# A minibinder for a pyridoxamine 5'-phosphate oxidase family protein

The target is a bacterial pyridoxamine 5'-phosphate oxidase family protein.

Target sequence: MSRRELIKMTDEETDAFLADRHTMNLATHNHDGTIHLVAMWYGILDDGTIGFETFERSQKVQNLRRDARVTALVEDGDSYDQLRGAELVGTMELTDDQDTLMAIALSVIGRYQPEIAEADRWAVAEMMVRKRIAMLLRPEKRVTWDHRKLEGGY

Starting binder: LDEEEKNIVDGLSFPALRGLQQYLVFEAKKFDPNSPNAEREKDDYNFFMETFDYIGSFEPELAKER

Computed backbone of the complex, before any changes:
């Protein structure tokens, strides 16, 4: 068994890692062949779908309207033996459905801003989704690593 | 901000205003005025800053975070 296979996360471990509070880096394709890279807060919908809300006129949305292919990365760890990561390769679906936008925004609030009282969250979400479009990540492949699976023992 | 947006903000508690400002700053930092995309993305930046400034007009403590 290769060392890469030894450190691979299971699907359950990957889902748990993605559910932790991280920033996701999104790579989209510019029309000139260069990469547009941006850090995003993300929501997790009830069915497990990773979603984002973003300005509908942003460069990433223009890129995705032309070429839906996306690569996303989440990683953490401050030392070699603690490194973890998940690379998600697939496509991004765009929708302006208001219920979807609100669900994403509420998830983002719960994940990144839990100090906001429940009674306020709908109103904050309404402000967050103004002029936004939803991006729904459709992964086709997940490449993962968790160096904590290495036998460090010391 | 339009009147609906102001009404939403006016109803928020202080922790919610702080959380909204944190989100606005995170998003506003993505704006690059020297980018080829600046004109297209300027409205988003202006909305964030208008909202931030509106909060600061009645919560001066929060205006300092700008």
């Amino acid at each position: 068994m290769s060392r890469r296979e030894l450190i691979k996360m299971t699907d359950e471990e990957t889902d748990a890692f993605l559910a932790d509070r991280h920033t996701m880096n999104l790579a989209t394709h510019n029309h000139d062949g260069t990469i547009h890279l941006v850090a995003m807060w993300y929501g997790i919908l009830d069915d497990g779908t990773i979603g984002f809300e973003t300005f509908e006129r942003s460069q990433k949305v223009q890129n995705l309207r032309r070429d839906a292919r996306v690569t996303a990365l989440v990683e953490d760890g401050d030392s070699y033996d603690q490194l973890r990561g998940a690379e998600l390769v697939g496509t991004m679906e765009l929708t302006d459905d208001q219920d979807t936008l609100m669900a994403i925004a509420l998830s983002v609030i719960g994940r990144y801003q839990p100090e906001i009282a429940e009674a306020d969250r709908w109103a904050v979400a309404e402000m967050m989704v103004r002029k936004r479009i939803a991006m729904l990540l459709r992964p086709e492949k997940r490449v993962t690593w968790d160096h904590r699976k290495l036998e460090g023992g010391y | 901000l339009d009147e609906e947006e102001k009404n939403i903000v006016d109803g928020l508690s202080f922790p919610a205003l702080r959380g909204l400002q944190q989100y606005l700053v995170f998003e506003a930092k993505k704006f690059d005025p020297n980018s080829p995309n600046a004109e297209r993305e300027k409205d988003d930046y202006n909305f964030f800053m208008e909202t931030f400034d509106y909060i600061g007009s009645f919560e001066p403590e929060l205006a300092k975070e700008r």

None of these binders was made or assayed; all structures and binding effects are predictions.

## Around target Met127 and Phe55

The first mutant changes binder Ser13 to Val, Leu20 to Ile and Asn37 to Thr, and its predicted interaction loses much strength against the parent sequence, the best design so far. Originally, Ser13 hydrogen-bonds to target Asp120, Leu20 rests on target Met127, and Asn37 hydrogen-bonds to target Gln59. The mutant cannot be placed reliably, and no single mutation can be blamed.

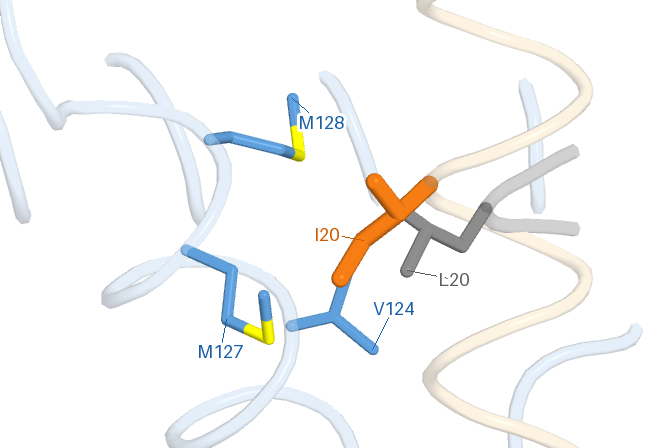
Leu20 to Ile near target Val124, Met127 and Met128, with the old side chain gray, the new one orange and target residues blue. Throughout, dashed lines are the polar contacts of just the one model drawn; the text goes by what most predictions agree on, which may be fewer bonds.

With Phe48 to Thr, predicted affinity rises above that of the parent sequence. The phenyl ring lies against target Arg132, whereas threonine only grazes target Phe55. Binder Tyr23 now meets that arginine, which loses its salt bridge to binder Asp44. Removing bulk may let the neighbors settle, and Thr48 is carried forward.

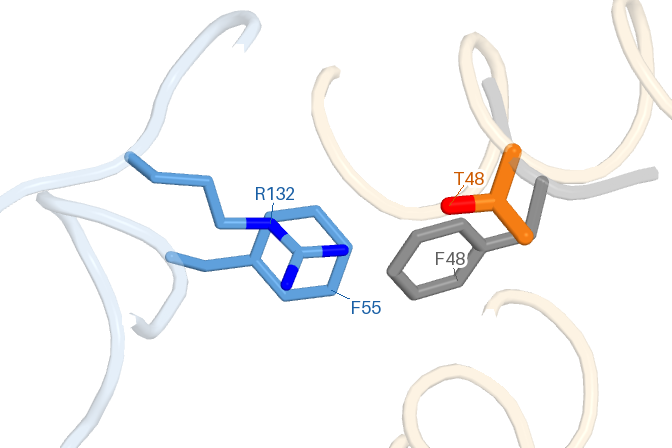
Phe48 to Thr beside target Phe55 and Arg132.

Val9 to Tyr, placed in the parent sequence, shifts modelled binding unfavorably. Both side chains touch target Met127, but binder Glu5 loses that methionine and binder Ile8 loses target Ala123 and Glu126. The large ring probably props the helices apart.

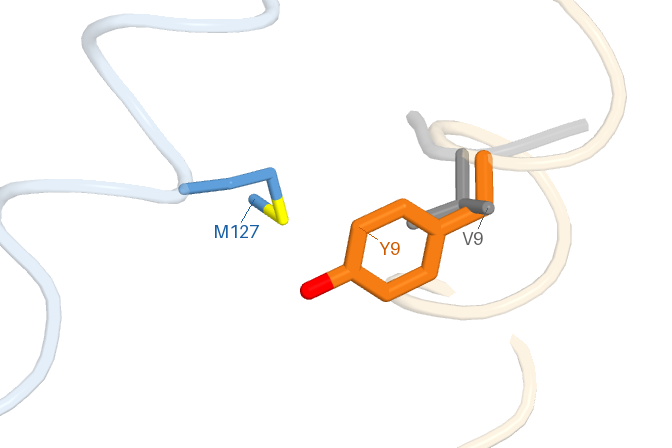
Val9 to Tyr beside target Met127.

In silico, Leu20 to Glu should lower affinity sharply. Leucine lies against target Met127, and the mutant yields no trustworthy complex. A likely cause is the cost of stripping water from a carboxylate at a nonpolar contact.

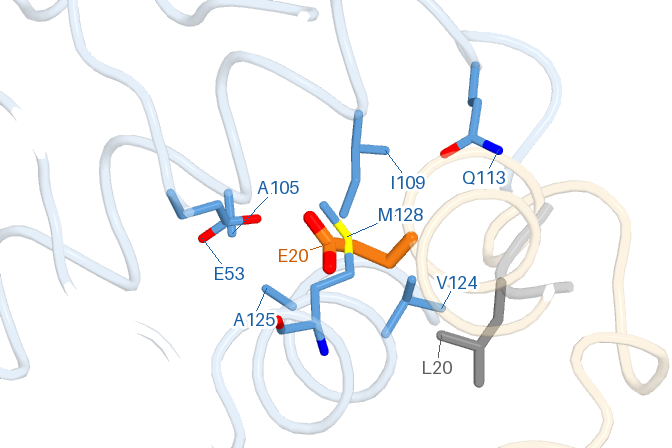
Leu20 to Glu, overlaid on the earlier pose, near target Gln113, Val124 and Met128.

## The binder's second helix

For the Tyr23 to Val mutant, computed affinity holds about steady. Tyrosine touches target Trp41 and Met128 and hydrogen-bonds to target Glu53 and Arg132; valine keeps only the methionine. New polar links may compensate, from binder Gln22 to target Gln113 and from binder Glu27 to target Thr54 and Lys60. Tyr23 stays.

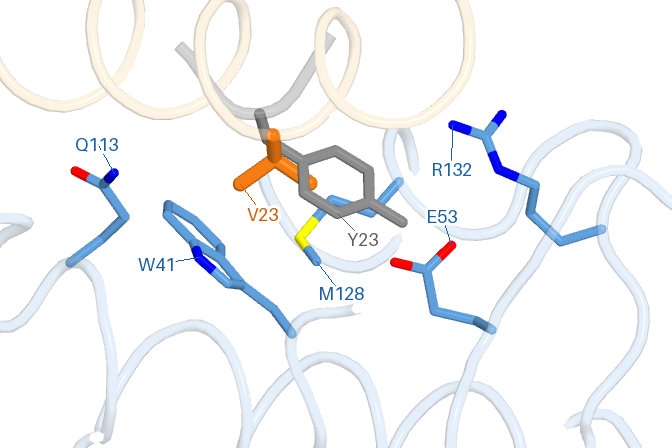
Tyr23 to Val among target Trp41, Glu53, Met128 and Arg132.

The Glu27 to Asp mutant's predicted binding parallels that of the parent sequence. The shorter acid trades contact with target Phe55 for a salt bridge to target Arg132, while binder Tyr23 loses its hold on that arginine. Gain and loss plausibly cancel, and Glu27 remains.

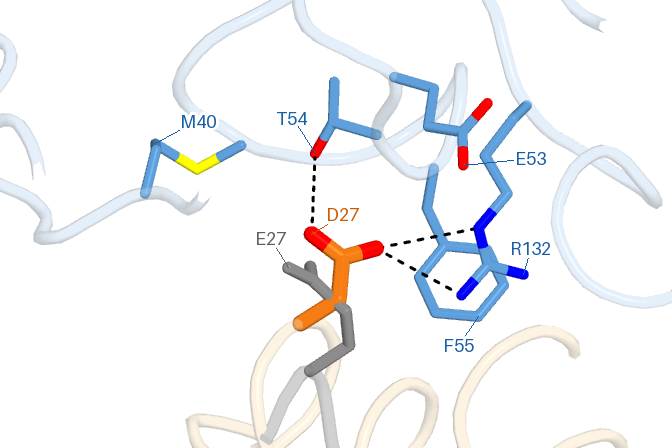
Glu27 to Asp near target Phe55 and Arg132.

With Pro15 to Thr, the modelled interaction gains greatly in strength, and this mutant becomes the parent sequence. Proline only brushes target Glu115 and Ile116, whereas threonine settles against the glutamate. Binder Asp44 also gains a salt bridge to target Lys131. Releasing proline's backbone constraint may improve the fit to the target loop, though the contact changes look modest for so large an effect.

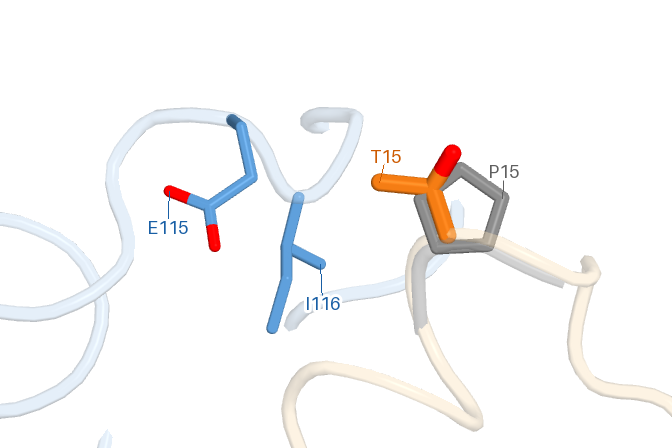
Pro15 to Thr beside target Glu115 and Ile116.

The Gln22 to Lys mutant's computed affinity probably stays level with that of the parent sequence. Either side chain merely skims target Gln113 and Glu115, and the added positive charge forms no salt bridge. Gln22 is retained.

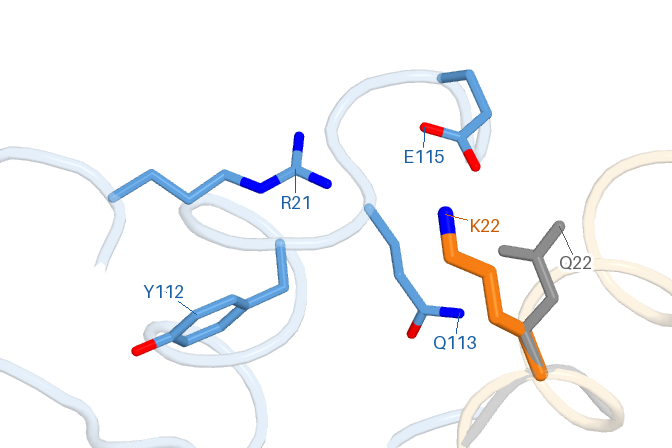
Gln22 to Lys near target Gln113 and Glu115.

## The binder's first helix and adjoining loop

Leu12 to Lys, introduced into the parent sequence, shifts predicted binding very unfavorably. This loop leucine covers target Ala123 and Val124, while lysine keeps only the alanine, and the bridge from binder Asp44 to target Lys131 disappears. The nonpolar patch appears to suit a branched hydrocarbon better than a flexible, charged chain.

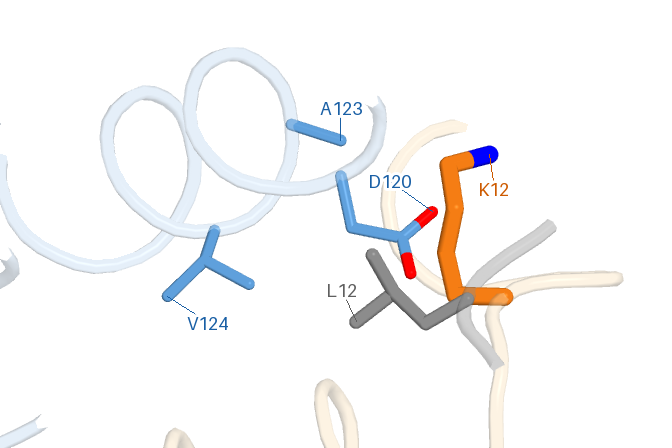
Leu12 to Lys beside target Asp120, Ala123 and Val124.

In silico, Glu5 to Val should not appreciably alter affinity. Valine gives up the salt bridge to target Arg130 but still lies against that arginine and target Met127, suggesting that packing matters more here than charge. Glu5 stays.

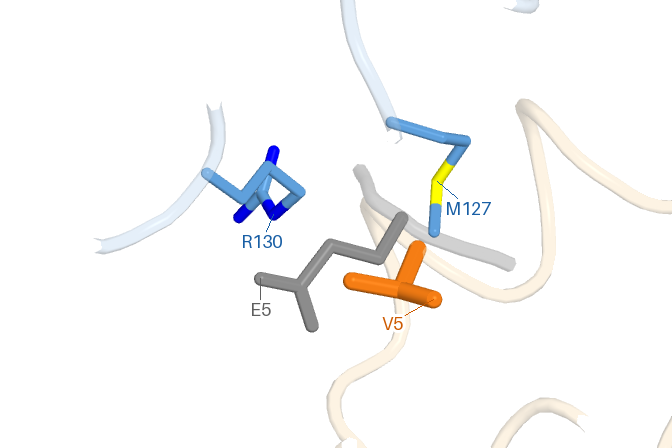
Glu5 to Val beside target Met127 and Arg130.

## Along the binder's third helix

For the Thr48 to Ile mutant, predicted affinity declines. Isoleucine presses on target Phe55, which threonine scarcely reaches, so closer contact is not necessarily a benefit. Since threonine also surpasses phenylalanine, this position seems to prefer a small, polar side chain.

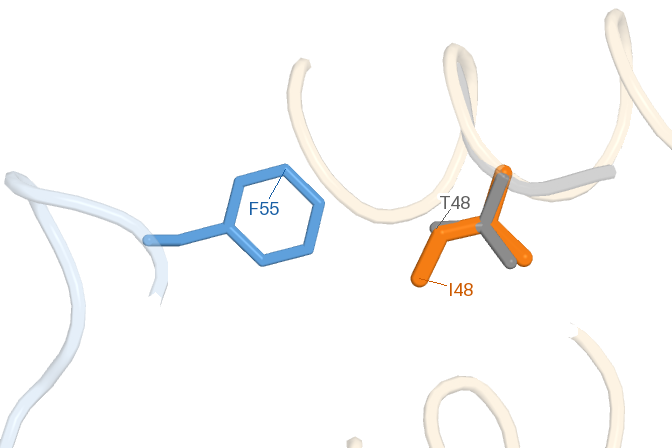
Thr48 to Ile beside target Phe55.

The mutant combining Glu5 to Gln, Asn37 to Gln and Asp44 to Met greatly underperforms the parent sequence in modelled binding. Binder positions 5 and 44 lose their salt bridges to target Arg130 and Lys131, respectively, and binder Asp2 loses its own to the arginine. Gln37 and Met44 preserve contact with target Gln59 and Phe55. Removing two acids beside this basic stretch may be costly, but their effects are not separated.

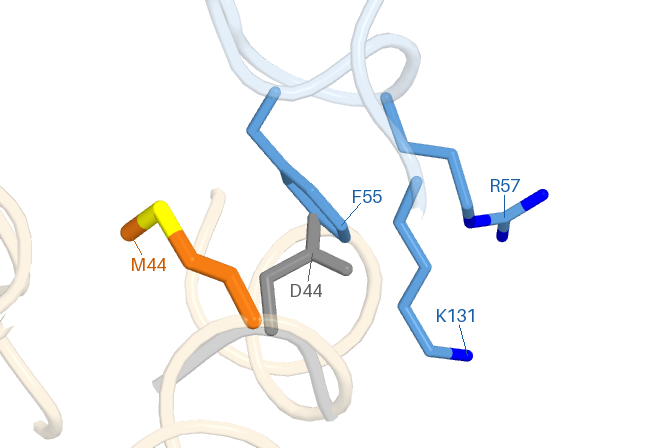
Asp44 to Met near target Phe55, Arg57 and Lys131.

With Ser13 to Lys, Tyr23 to Ser and Glu41 to Leu, the computed interaction is far weaker than that of the parent sequence. All three original residues make hydrogen bonds: Ser13 to target Asp120, Tyr23 to target Glu53 and Arg132, and Glu41 to the backbone of target Gln59. No dependable structure emerges to show which loss matters.

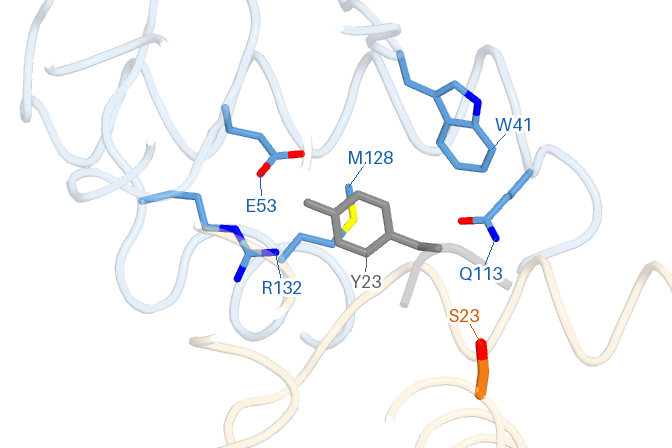
Tyr23 to Ser, overlaid on the earlier pose, among target Trp41, Glu53, Met128 and Arg132.

The Arg40 to Glu mutant's predicted affinity sinks below that of the parent sequence. Arginine lies along target Arg57, Gln59 and Gln62, hydrogen-bonding to the first two. Glutamate retains only a backbone hydrogen bond to target Arg57, so the shorter, oppositely charged chain probably covers this polar surface less well.

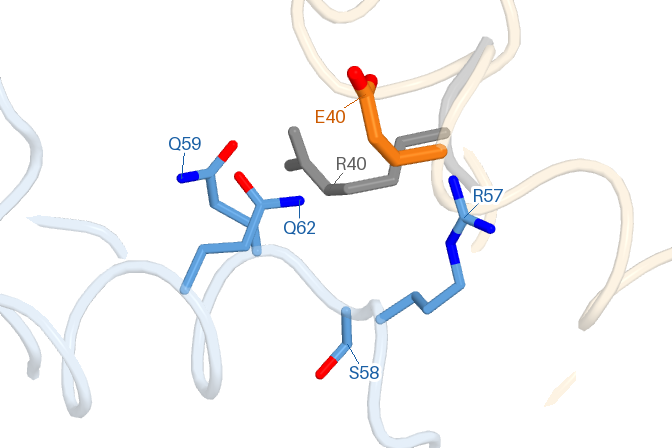
Arg40 to Glu near target Arg57, Gln59 and Gln62.

## Target Arg130 and the surface around Trp41

Placed together in the parent sequence, Glu4 to Lys, Gln21 to Ala and Gly56 to Val shift modelled binding favorably, and all are kept. Binder position 4 loses its salt bridge to target Arg130, and none of the new residues steadily touches the target. Binder Thr51 and Arg40 gain hydrogen bonds to target Arg130 and Gln62, respectively. The benefit seems indirect and cannot be assigned to one mutation.

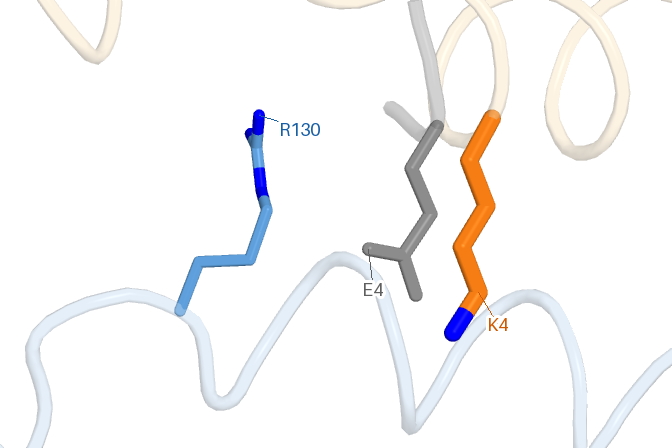
Glu4 to Lys near target Arg130.

In silico, Lys30 to Val, Arg40 to Gly and Glu41 to Asn together should lower affinity. Lys30 touches target Val38 and hydrogen-bonds to the backbone of target Ala39, while binder Arg40 and Glu41 bond to target Gln62 and Gln59. Their shorter replacements lose all these links, and new contacts from binder Phe31 to target Phe55 and Ser58 apparently fail to compensate.

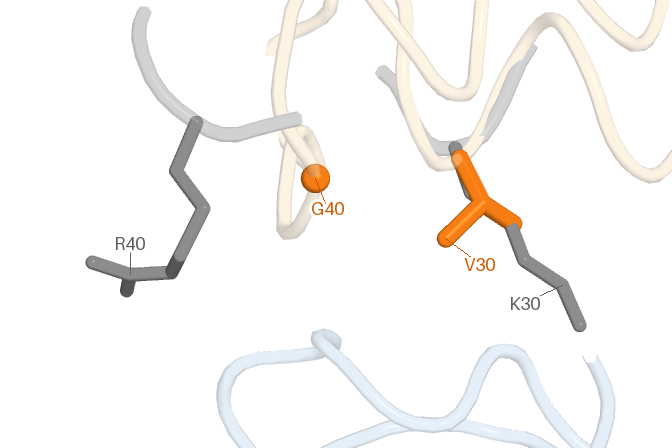
Arg40 to Gly and Lys30 to Val, with the old binder overlaid on the new pose and no target residue near enough to draw.

For the mutant with Phe26 to Glu, Glu27 to Asp and Asp44 to Leu, predicted affinity declines steeply. Binder position 26 loses its aromatic contact with target Trp41, and Leu44 touches target Phe55 and Lys131 but cannot keep the salt bridge to target Arg57. Asp27 still pairs with target Arg132 and is tolerated alone in an earlier parent, making the other two mutations likelier causes.

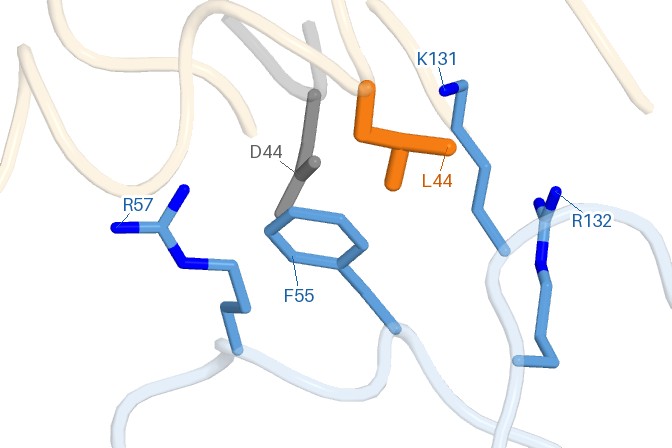
Asp44 to Leu among target Phe55, Arg57, Lys131 and Arg132.

## The whole interface

The best design carries Phe48 to Thr, Pro15 to Thr, Glu4 to Lys, Gln21 to Ala and Gly56 to Val, and is predicted to bind far better than the starting binder.

Final sequence: LDEKEKNIVDGLSFTALRGLAQYLVFEAKKFDPNSPNAEREKDDYNFTMETFDYIVSFEPELAKER

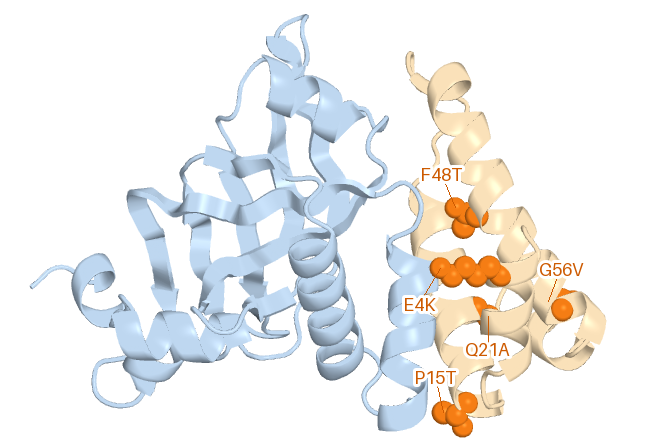
The final complex, with the target pale blue, the binder pale orange and side chains that differ from the start as orange spheres.

The predictions favor aliphatic side chains at binder positions 9, 12 and 20, facing the target helix that bears Val124 and Met127. They also favor threonine at binder position 15, beside target Glu115, and at position 48. Arginine suits position 40, near target Gln62.

Less directly, combined mutants support keeping the binder's aromatic Phe26, acidic Asp44 and hydrogen-bonding Ser13, Lys30 and Glu41. Binder positions 5, 22, 23 and 27 each tolerate the single substitution tried. The changes to avoid in the binder are charge at 12 or 20, a large ring at 9, an acid at 40 and hydrophobic bulk at 48.